# Reading a nanobody interface with UPF0201 protein HXX80_00190

The target is UPF0201 protein HXX80_00190 from a Nitrososphaerales archaeon, possibly just one domain of it. Its site consists mostly of strands, with adjoining loop and helix residues.

Target sequence: MKVKPLNLPLTILIEAVVNPSEDSDKVKIAIQNLVEPVKPDFSQEDRMLKASTKEEKSLYHIYEQLRAKQTLAVARRILLEHTTGDGTWLIFNKQAAFVGVVNICEDERESPLGPIMLTIKSPYIGKFIDWLAPS

Starting nanobody: EVQLLESGGGLVQPGGSLRLSCAASGRLSRMTTVAWFRQAPGKERELVSEIFGVDVITYADSVKGRFTISRDNSKNTLYLQMNSLKPEDTAVYYCNAIRYRSRIALDYWGQGTLVTVSS

Modelled complex:
Amino acid sequence: MKVKPLNLPLTILIEAVVNPSEDSDKVKIAIQNLVEPVKPDFSQEDRMLKASTKEEKSLYHIYEQLRAKQTLAVARRILLEHTTGDGTWLIFNKQAAFVGVVNICEDERESPLGPIMLTIKSPYIGKFIDWLAPS
Amino acid sequence: EVQLLESGGGLVQPGGSLRLSCAASGRLSRMTTVAWFRQAPGKERELVSEIFGVDVITYADSVKGRFTISRDNSKNTLYLQMNSLKPEDTAVYYCNAIRYRSRIALDYWGQGTLVTVSS
Repeated sequence: MKVKPLNLPLTILIEAVVNPSEDSDKVKIAIQNLVEPVKPDFSQEDRMLKASTKEEKSLYHIYEQLRAKQTLAVARRILLEHTTGDGTWLIFNKQAAFVGVVNICEDERESPLGPIMLTIKSPYIGKFIDWLAPS
Repeated sequence: EVQLLESGGGLVQPGGSLRLSCAASGRLSRMTTVAWFRQAPGKERELVSEIFGVDVITYADSVKGRFTISRDNSKNTLYLQMNSLKPEDTAVYYCNAIRYRSRIALDYWGQGTLVTVSS
């Protein structure tokens, strides 16, 4: 699938809780699968794994999956509802991400070990939303 | 619920320095964004500086090179070092923290600390 580049400034934050029963390396793999081929630097504090990137390529797998699964309308609604200032966010099923599947959640309970949260900030957040999840 | 309490404001001469502190009752390491805002009399509240995620820092153009934001997660404290202060920096300074959760953004504000820069 061919991704039309956005070419706008973005900062992307990815976060997930690492529960005591979980292996932090497996949670890193789940995040890496969502943002491939980008390999973000991770930090972990207070059982929260965080990674950030400014590379839009980190969103290309999500971009393709939203179209392949025909979930653009749901994604757009969520992104618009979550817009605050120049930021917005989505949450994803952590276990699905571990096996390379992009599964947007509306509720954190849809991901039994907590979701992966992806927060996007841009001065052009509206154009970002139109790019990722057009109407 | 997270409570934010600012301190370190006061009266200072032009060219002087102040360090503002914001003590948090919750874990700042779990916040998506921590920030300082200010509101001068008769003006709207404006962003001074923020930390997004771990270390992505933004400054308002008017304070670049003079102000430094920092965070000490072990003390749950956000700081603003203000150097080369100008009368135009006179304002109430507010600590802000945002945590995005599932369906909502949790937006916390302190009550503010007054900074006055005058001869």

Numbering is sequential along each chain, not by an antibody scheme. All structures and outcomes here come from computation rather than experiment. Each round mutates the best nanobody so far, called the reference, and is compared with it.

## CDR1 and neighbouring loops along the strands

What happens with phenylalanine in place of Gly53 and tryptophan in place of Arg99? The design ranks far worse and cannot be placed reliably. The original residues only graze the target's Leu13 and Met48, respectively. The rings may lack room, but neither can be blamed alone.

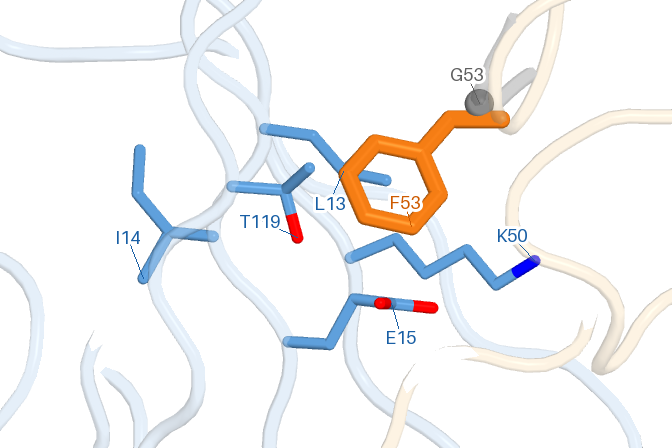
Phenylalanine in place of Gly53, overlaid on the earlier pose near target Leu13 and Glu15, with the old side chain gray, the new orange and target residues blue. Only one of the repeated predictions is pictured each time, with dashes for its possible hydrogen bonds; the description keeps to bonds found in a majority of the models.

How does tyrosine in place of Ser29 fare? Predicted affinity increases, and this becomes the reference. Serine hydrogen-bonds to the target's Asp46 and touches its Glu45. Tyrosine gives up that bond but lies against target Glu45, Met48 and Lys50, hydrogen-bonds to Ser43 and keeps the backbone bond to Lys50. Its ring and hydroxyl probably suit this partly greasy, partly polar patch. The binder's Arg30 also gains a salt bridge to target Asp46.

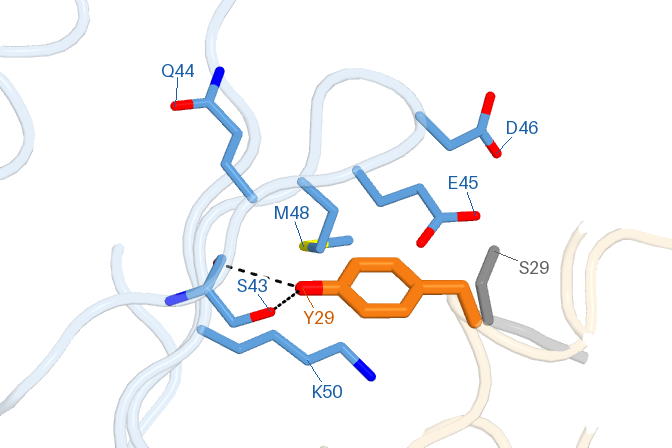
Tyrosine in place of Ser29, with target Ser43, Glu45, Met48 and Lys50.

What about alanine in place of Tyr29 with tryptophan in place of Gly53? The pair scores far below the reference, with no dependable binding arrangement. Alanine lacks tyrosine's ring and hydroxyl, while tryptophan may crowd the target's Leu13 and Lys50. Either could be responsible.

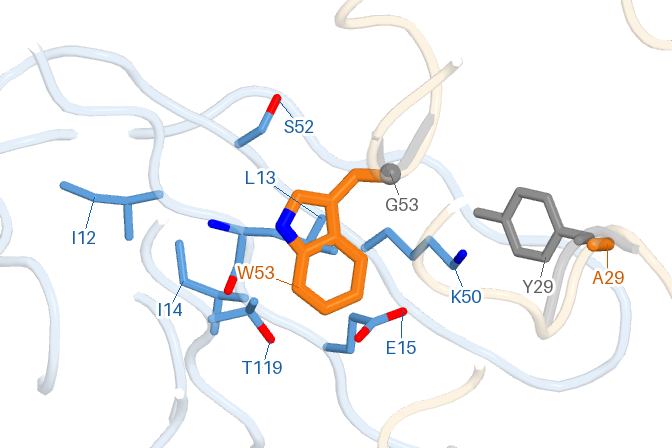
Tryptophan in place of Gly53 and alanine in place of Tyr29, overlaid on the earlier pose with target Leu13, Glu15 and Lys50.

What does leucine in place of Arg27 do? Predicted affinity is lower. Leucine still touches the target's Asp46 but cannot form arginine's salt bridge, and the binder's Arg30 loses its own bridge to Asp46 while gaining contact with target Met48. The lost charge pairing is the likely cost.

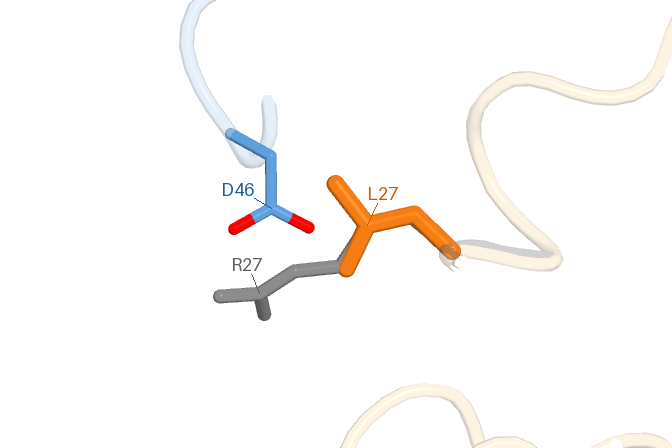
Leucine in place of Arg27, beside target Asp46.

How does arginine in place of Tyr29 compare? It ranks far worse, and the binder's position becomes uncertain. A flexible, charged chain is probably a poor substitute for a ring lying against the target's Met48 and Lys50.

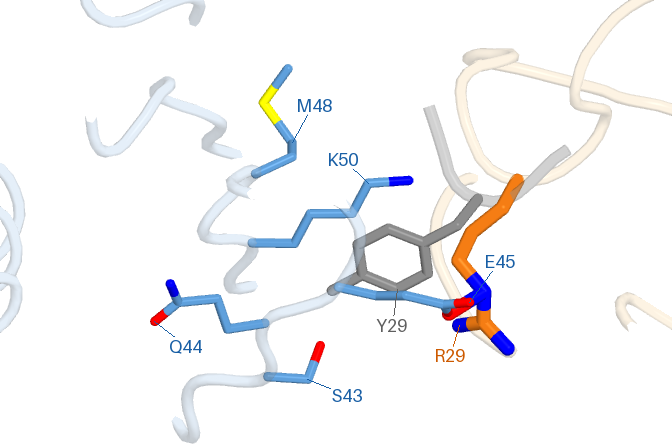
Arginine in place of Tyr29, with target Ser43, Glu45, Met48 and Lys50.

What follows from aspartate in place of Arg30 and isoleucine in place of Val54? The pair scores above the reference and replaces it. Arginine bonds to the target's Asp46 but sits near its like-charged Arg47; aspartate only brushes target Glu15, Met48 and Lys50. Isoleucine keeps valine's contacts with target Ser43 and Lys50 and adds Ala51. The binder's Tyr29 gains a hydrogen bond to the target's Gln44 backbone, while binder Arg27 leaves Asp46. Reduced repulsion or fuller packing could explain the gain.

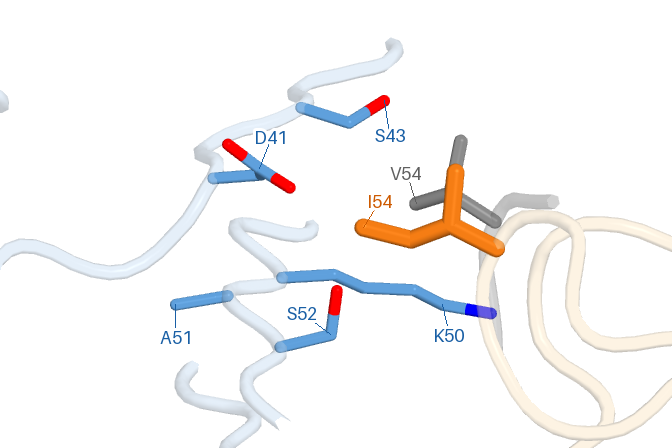
Isoleucine in place of Val54, with target Ser43, Lys50 and Ala51.

## CDR3's flank and the CDR1 contacts

What comes of asparagine in place of the binder's Asp107? Predicted affinity is essentially unchanged, and the reference stays. Neither residue makes lasting contact with the target, so this charge appears to matter little.

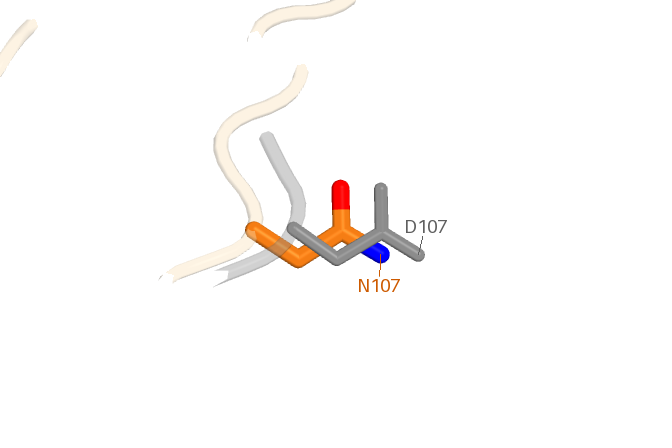
Asparagine in place of binder Asp107, with no target residue close enough to draw.

And glutamate in place of Tyr29? Predicted affinity decreases sharply, and no trustworthy complex emerges. Glutamate removes the ring and may repel the target's Glu45. Since arginine also fares badly, this patch seems to prefer a neutral residue.

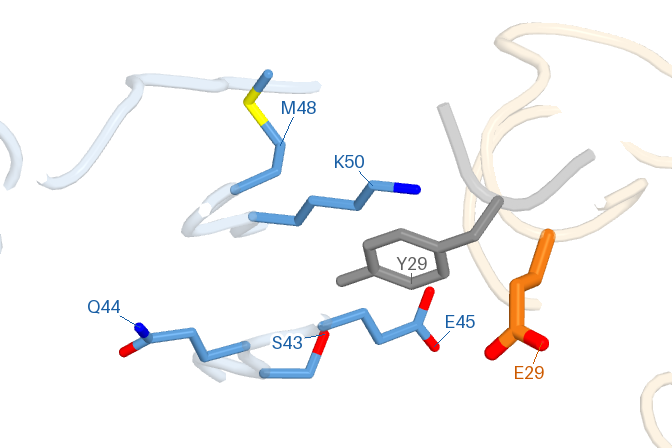
Glutamate in place of Tyr29, with target Ser43, Glu45, Met48 and Lys50.

What is the effect of asparagine in place of Thr32? The design scores far below the reference. Threonine rests against the target's Thr119, whereas asparagine touches its Leu13 and hydrogen-bonds to its Glu15. The binder's Tyr29 also loses its bond to target Gln44. The new contacts apparently do not make up for threonine's fit.

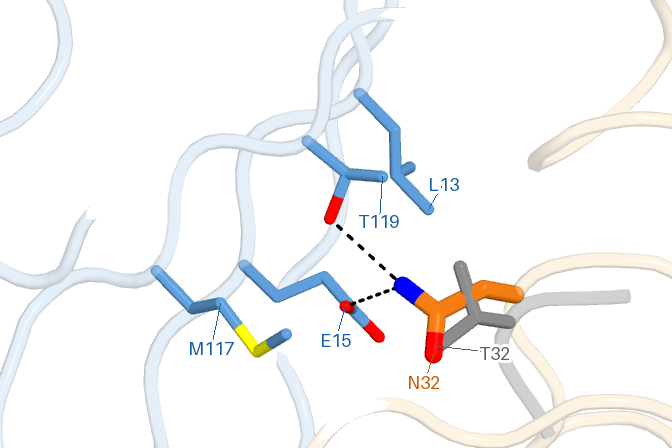
Asparagine in place of Thr32, with target Leu13, Glu15 and Thr119.

## CDR2 and the strands around target Lys121

How do methionine in place of the binder's Glu50 and phenylalanine in place of Tyr100 perform? They rank far worse, leaving the placement unresolved. Methionine cannot form glutamate's salt bridge with the target's Lys121, and phenylalanine drops the hydroxyl from a ring touching target Trp89, Met117 and Thr119. The two effects cannot be separated.

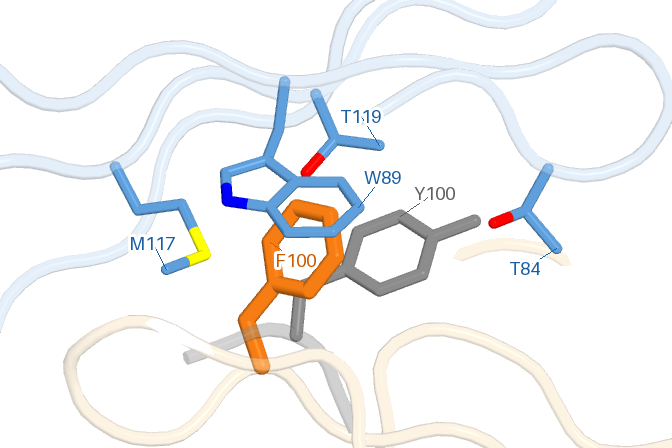
Phenylalanine in place of Tyr100, overlaid on the earlier pose with target Trp89, Met117 and Thr119.

What results from tyrosine in place of Phe52? Predicted affinity is much lower, and the modelled complex is unreliable. Phenylalanine nestles among the target's Thr11, Leu13, Thr119 and Lys121, where an added hydroxyl may find neither room nor a partner.

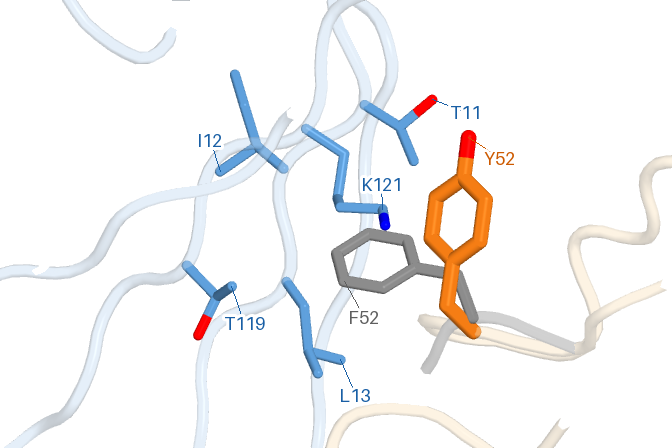
Tyrosine in place of Phe52, overlaid on the earlier pose with target Thr11, Leu13, Thr119 and Lys121.

What about aspartate in place of the binder's Glu50 with leucine in place of Ile54? This combination ranks far worse. Aspartate keeps the salt bridge to the target's Lys121, and leucine keeps target Ser43 and Lys50 but loses Ala51. Shorter reach or altered branching may matter, though such modest contact changes hardly explain the drop.

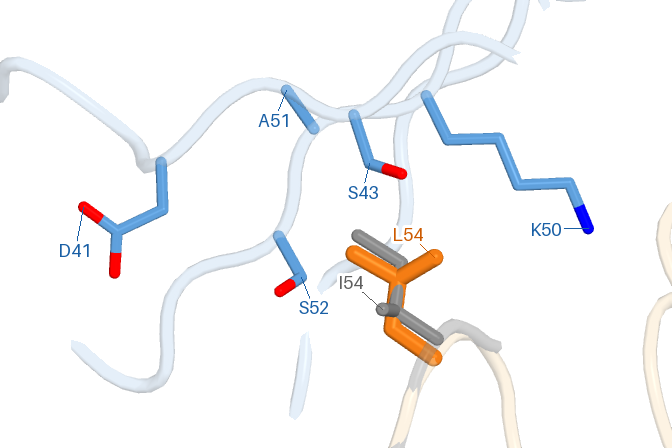
Leucine in place of Ile54, with target Ser43, Lys50 and Ala51.

## The surface from target Met48 to Trp89

Where do phenylalanine in place of Asp30 and glycine in place of Ser102 leave the design? It scores below the reference. Phenylalanine leans on the target's Met48, while glycine trades serine's contact with target Glu108 for a backbone hydrogen bond to Trp89. The binder's Arg27 regains its bridge to target Asp46, but binder Tyr29 loses its bond to target Gln44. No single cause stands out.

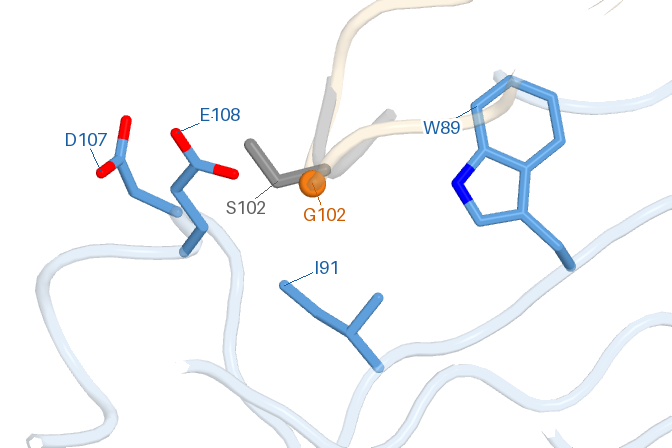
Glycine in place of Ser102, with target Trp89, Asp107 and Glu108.

How does isoleucine in place of Thr32 rank? Worse than the reference. It keeps contact with the target's Thr119 and adds Leu13, but is bulkier and lacks a hydroxyl, which may be unwelcome near target Glu15.

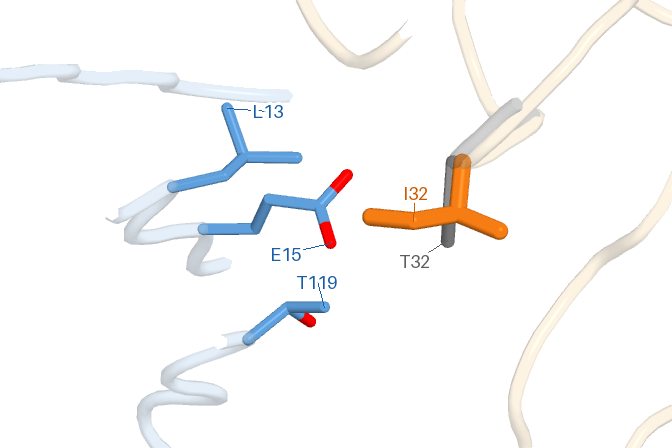
Isoleucine in place of Thr32, with target Leu13, Glu15 and Thr119.

What happens with leucine in place of Phe52 and aspartate in place of Ser102? Predicted affinity decreases steeply, with no convincing placement. Leucine removes the ring beside the target's Leu13, and aspartate could repel the target's Asp107 and Glu108. Both are plausible causes.

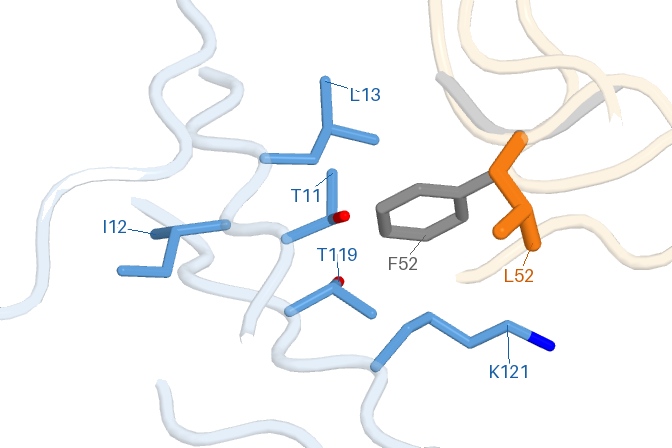
Leucine in place of Phe52, overlaid on the earlier pose with target Thr11, Leu13, Thr119 and Lys121.

And tyrosine in place of Thr32? It ranks far worse and finds no clear seat on the target. All three replacements for threonine are larger, suggesting that space beside the target's Thr119 is tight.

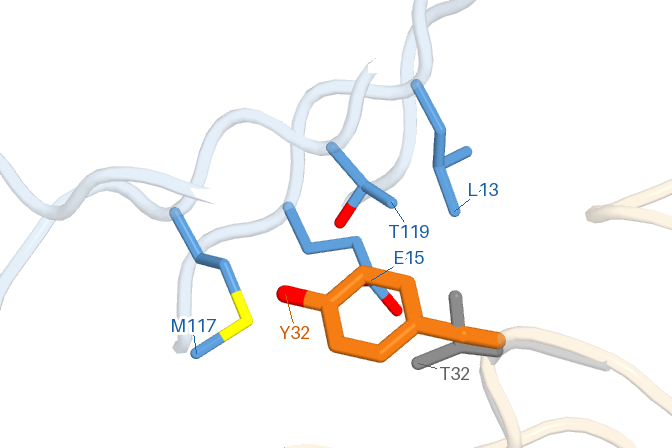
Tyrosine in place of Thr32, overlaid on the earlier pose with target Leu13, Glu15, Met117 and Thr119.

What does asparagine in place of Tyr100 do? Predicted affinity is higher, making this the new reference. Asparagine keeps the contacts with the target's Trp89 and Met117 and hydrogen-bonds to its Thr119, which tyrosine only touches. A compact amide seems to suit that hydroxyl better than a ring does.

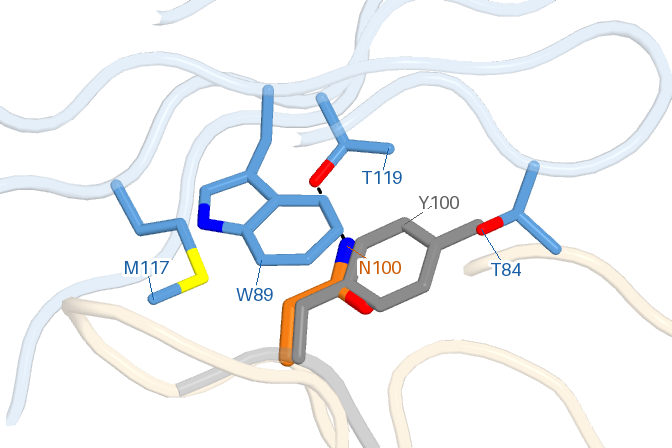
Asparagine in place of Tyr100, with target Trp89, Met117 and Thr119.

How does methionine in place of Asp30 fare? The design ranks worse. Both residues touch the target's Met48 here, but the binder's Arg27 loses a hydrogen bond to the target's Glu45 backbone. A greasier side chain apparently adds nothing useful and may unsettle the loop.

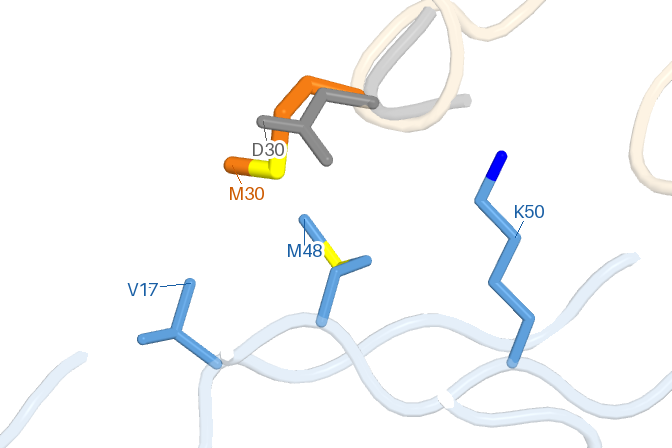
Methionine in place of Asp30, with target Val17, Met48 and Lys50.

## What this target wants

The best design carries Tyr29, Asp30, Ile54 and Asn100. It ranks far better than the start, and its interface is predicted with confidence.

Final nanobody: EVQLLESGGGLVQPGGSLRLSCAASGRLYDMTTVAWFRQAPGKERELVSEIFGIDVITYADSVKGRFTISRDNSKNTLYLQMNSLKPEDTAVYYCNAIRNRSRIALDYWGQGTLVTVSS

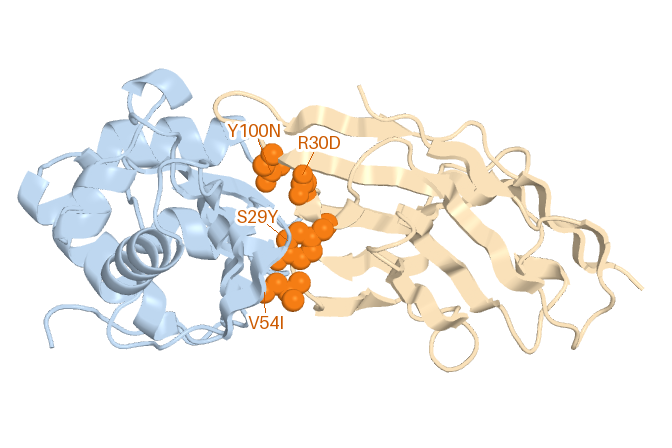
The final complex, with the target pale blue, the binder pale orange and side chains that differ from the start as orange spheres.

The predictions favor tyrosine at binder position 29, spanning the target's Ser43 to Lys50 patch, and phenylalanine at 52, against target Leu13 and its neighbours. They favor threonine at 32, which in the final model touches target Thr119 and hydrogen-bonds to Glu15, and a small amide at 100 bonding to the same Thr119. Binder Asp30 and Ile54 help as a pair.

Around this core, the favored design keeps binder Arg27, pairs binder Glu50 with target Lys121, and sets binder Arg101 and Arg103 against target Glu108 and Asp107, though the CDR3 arginines are untested.

The predictions argue against charge at binder position 29, larger residues at 32, a ring hydroxyl at 52, leucine at 27 and methionine at 30. Bulky rings at 53 are also suspect, although they appear only alongside other mutations.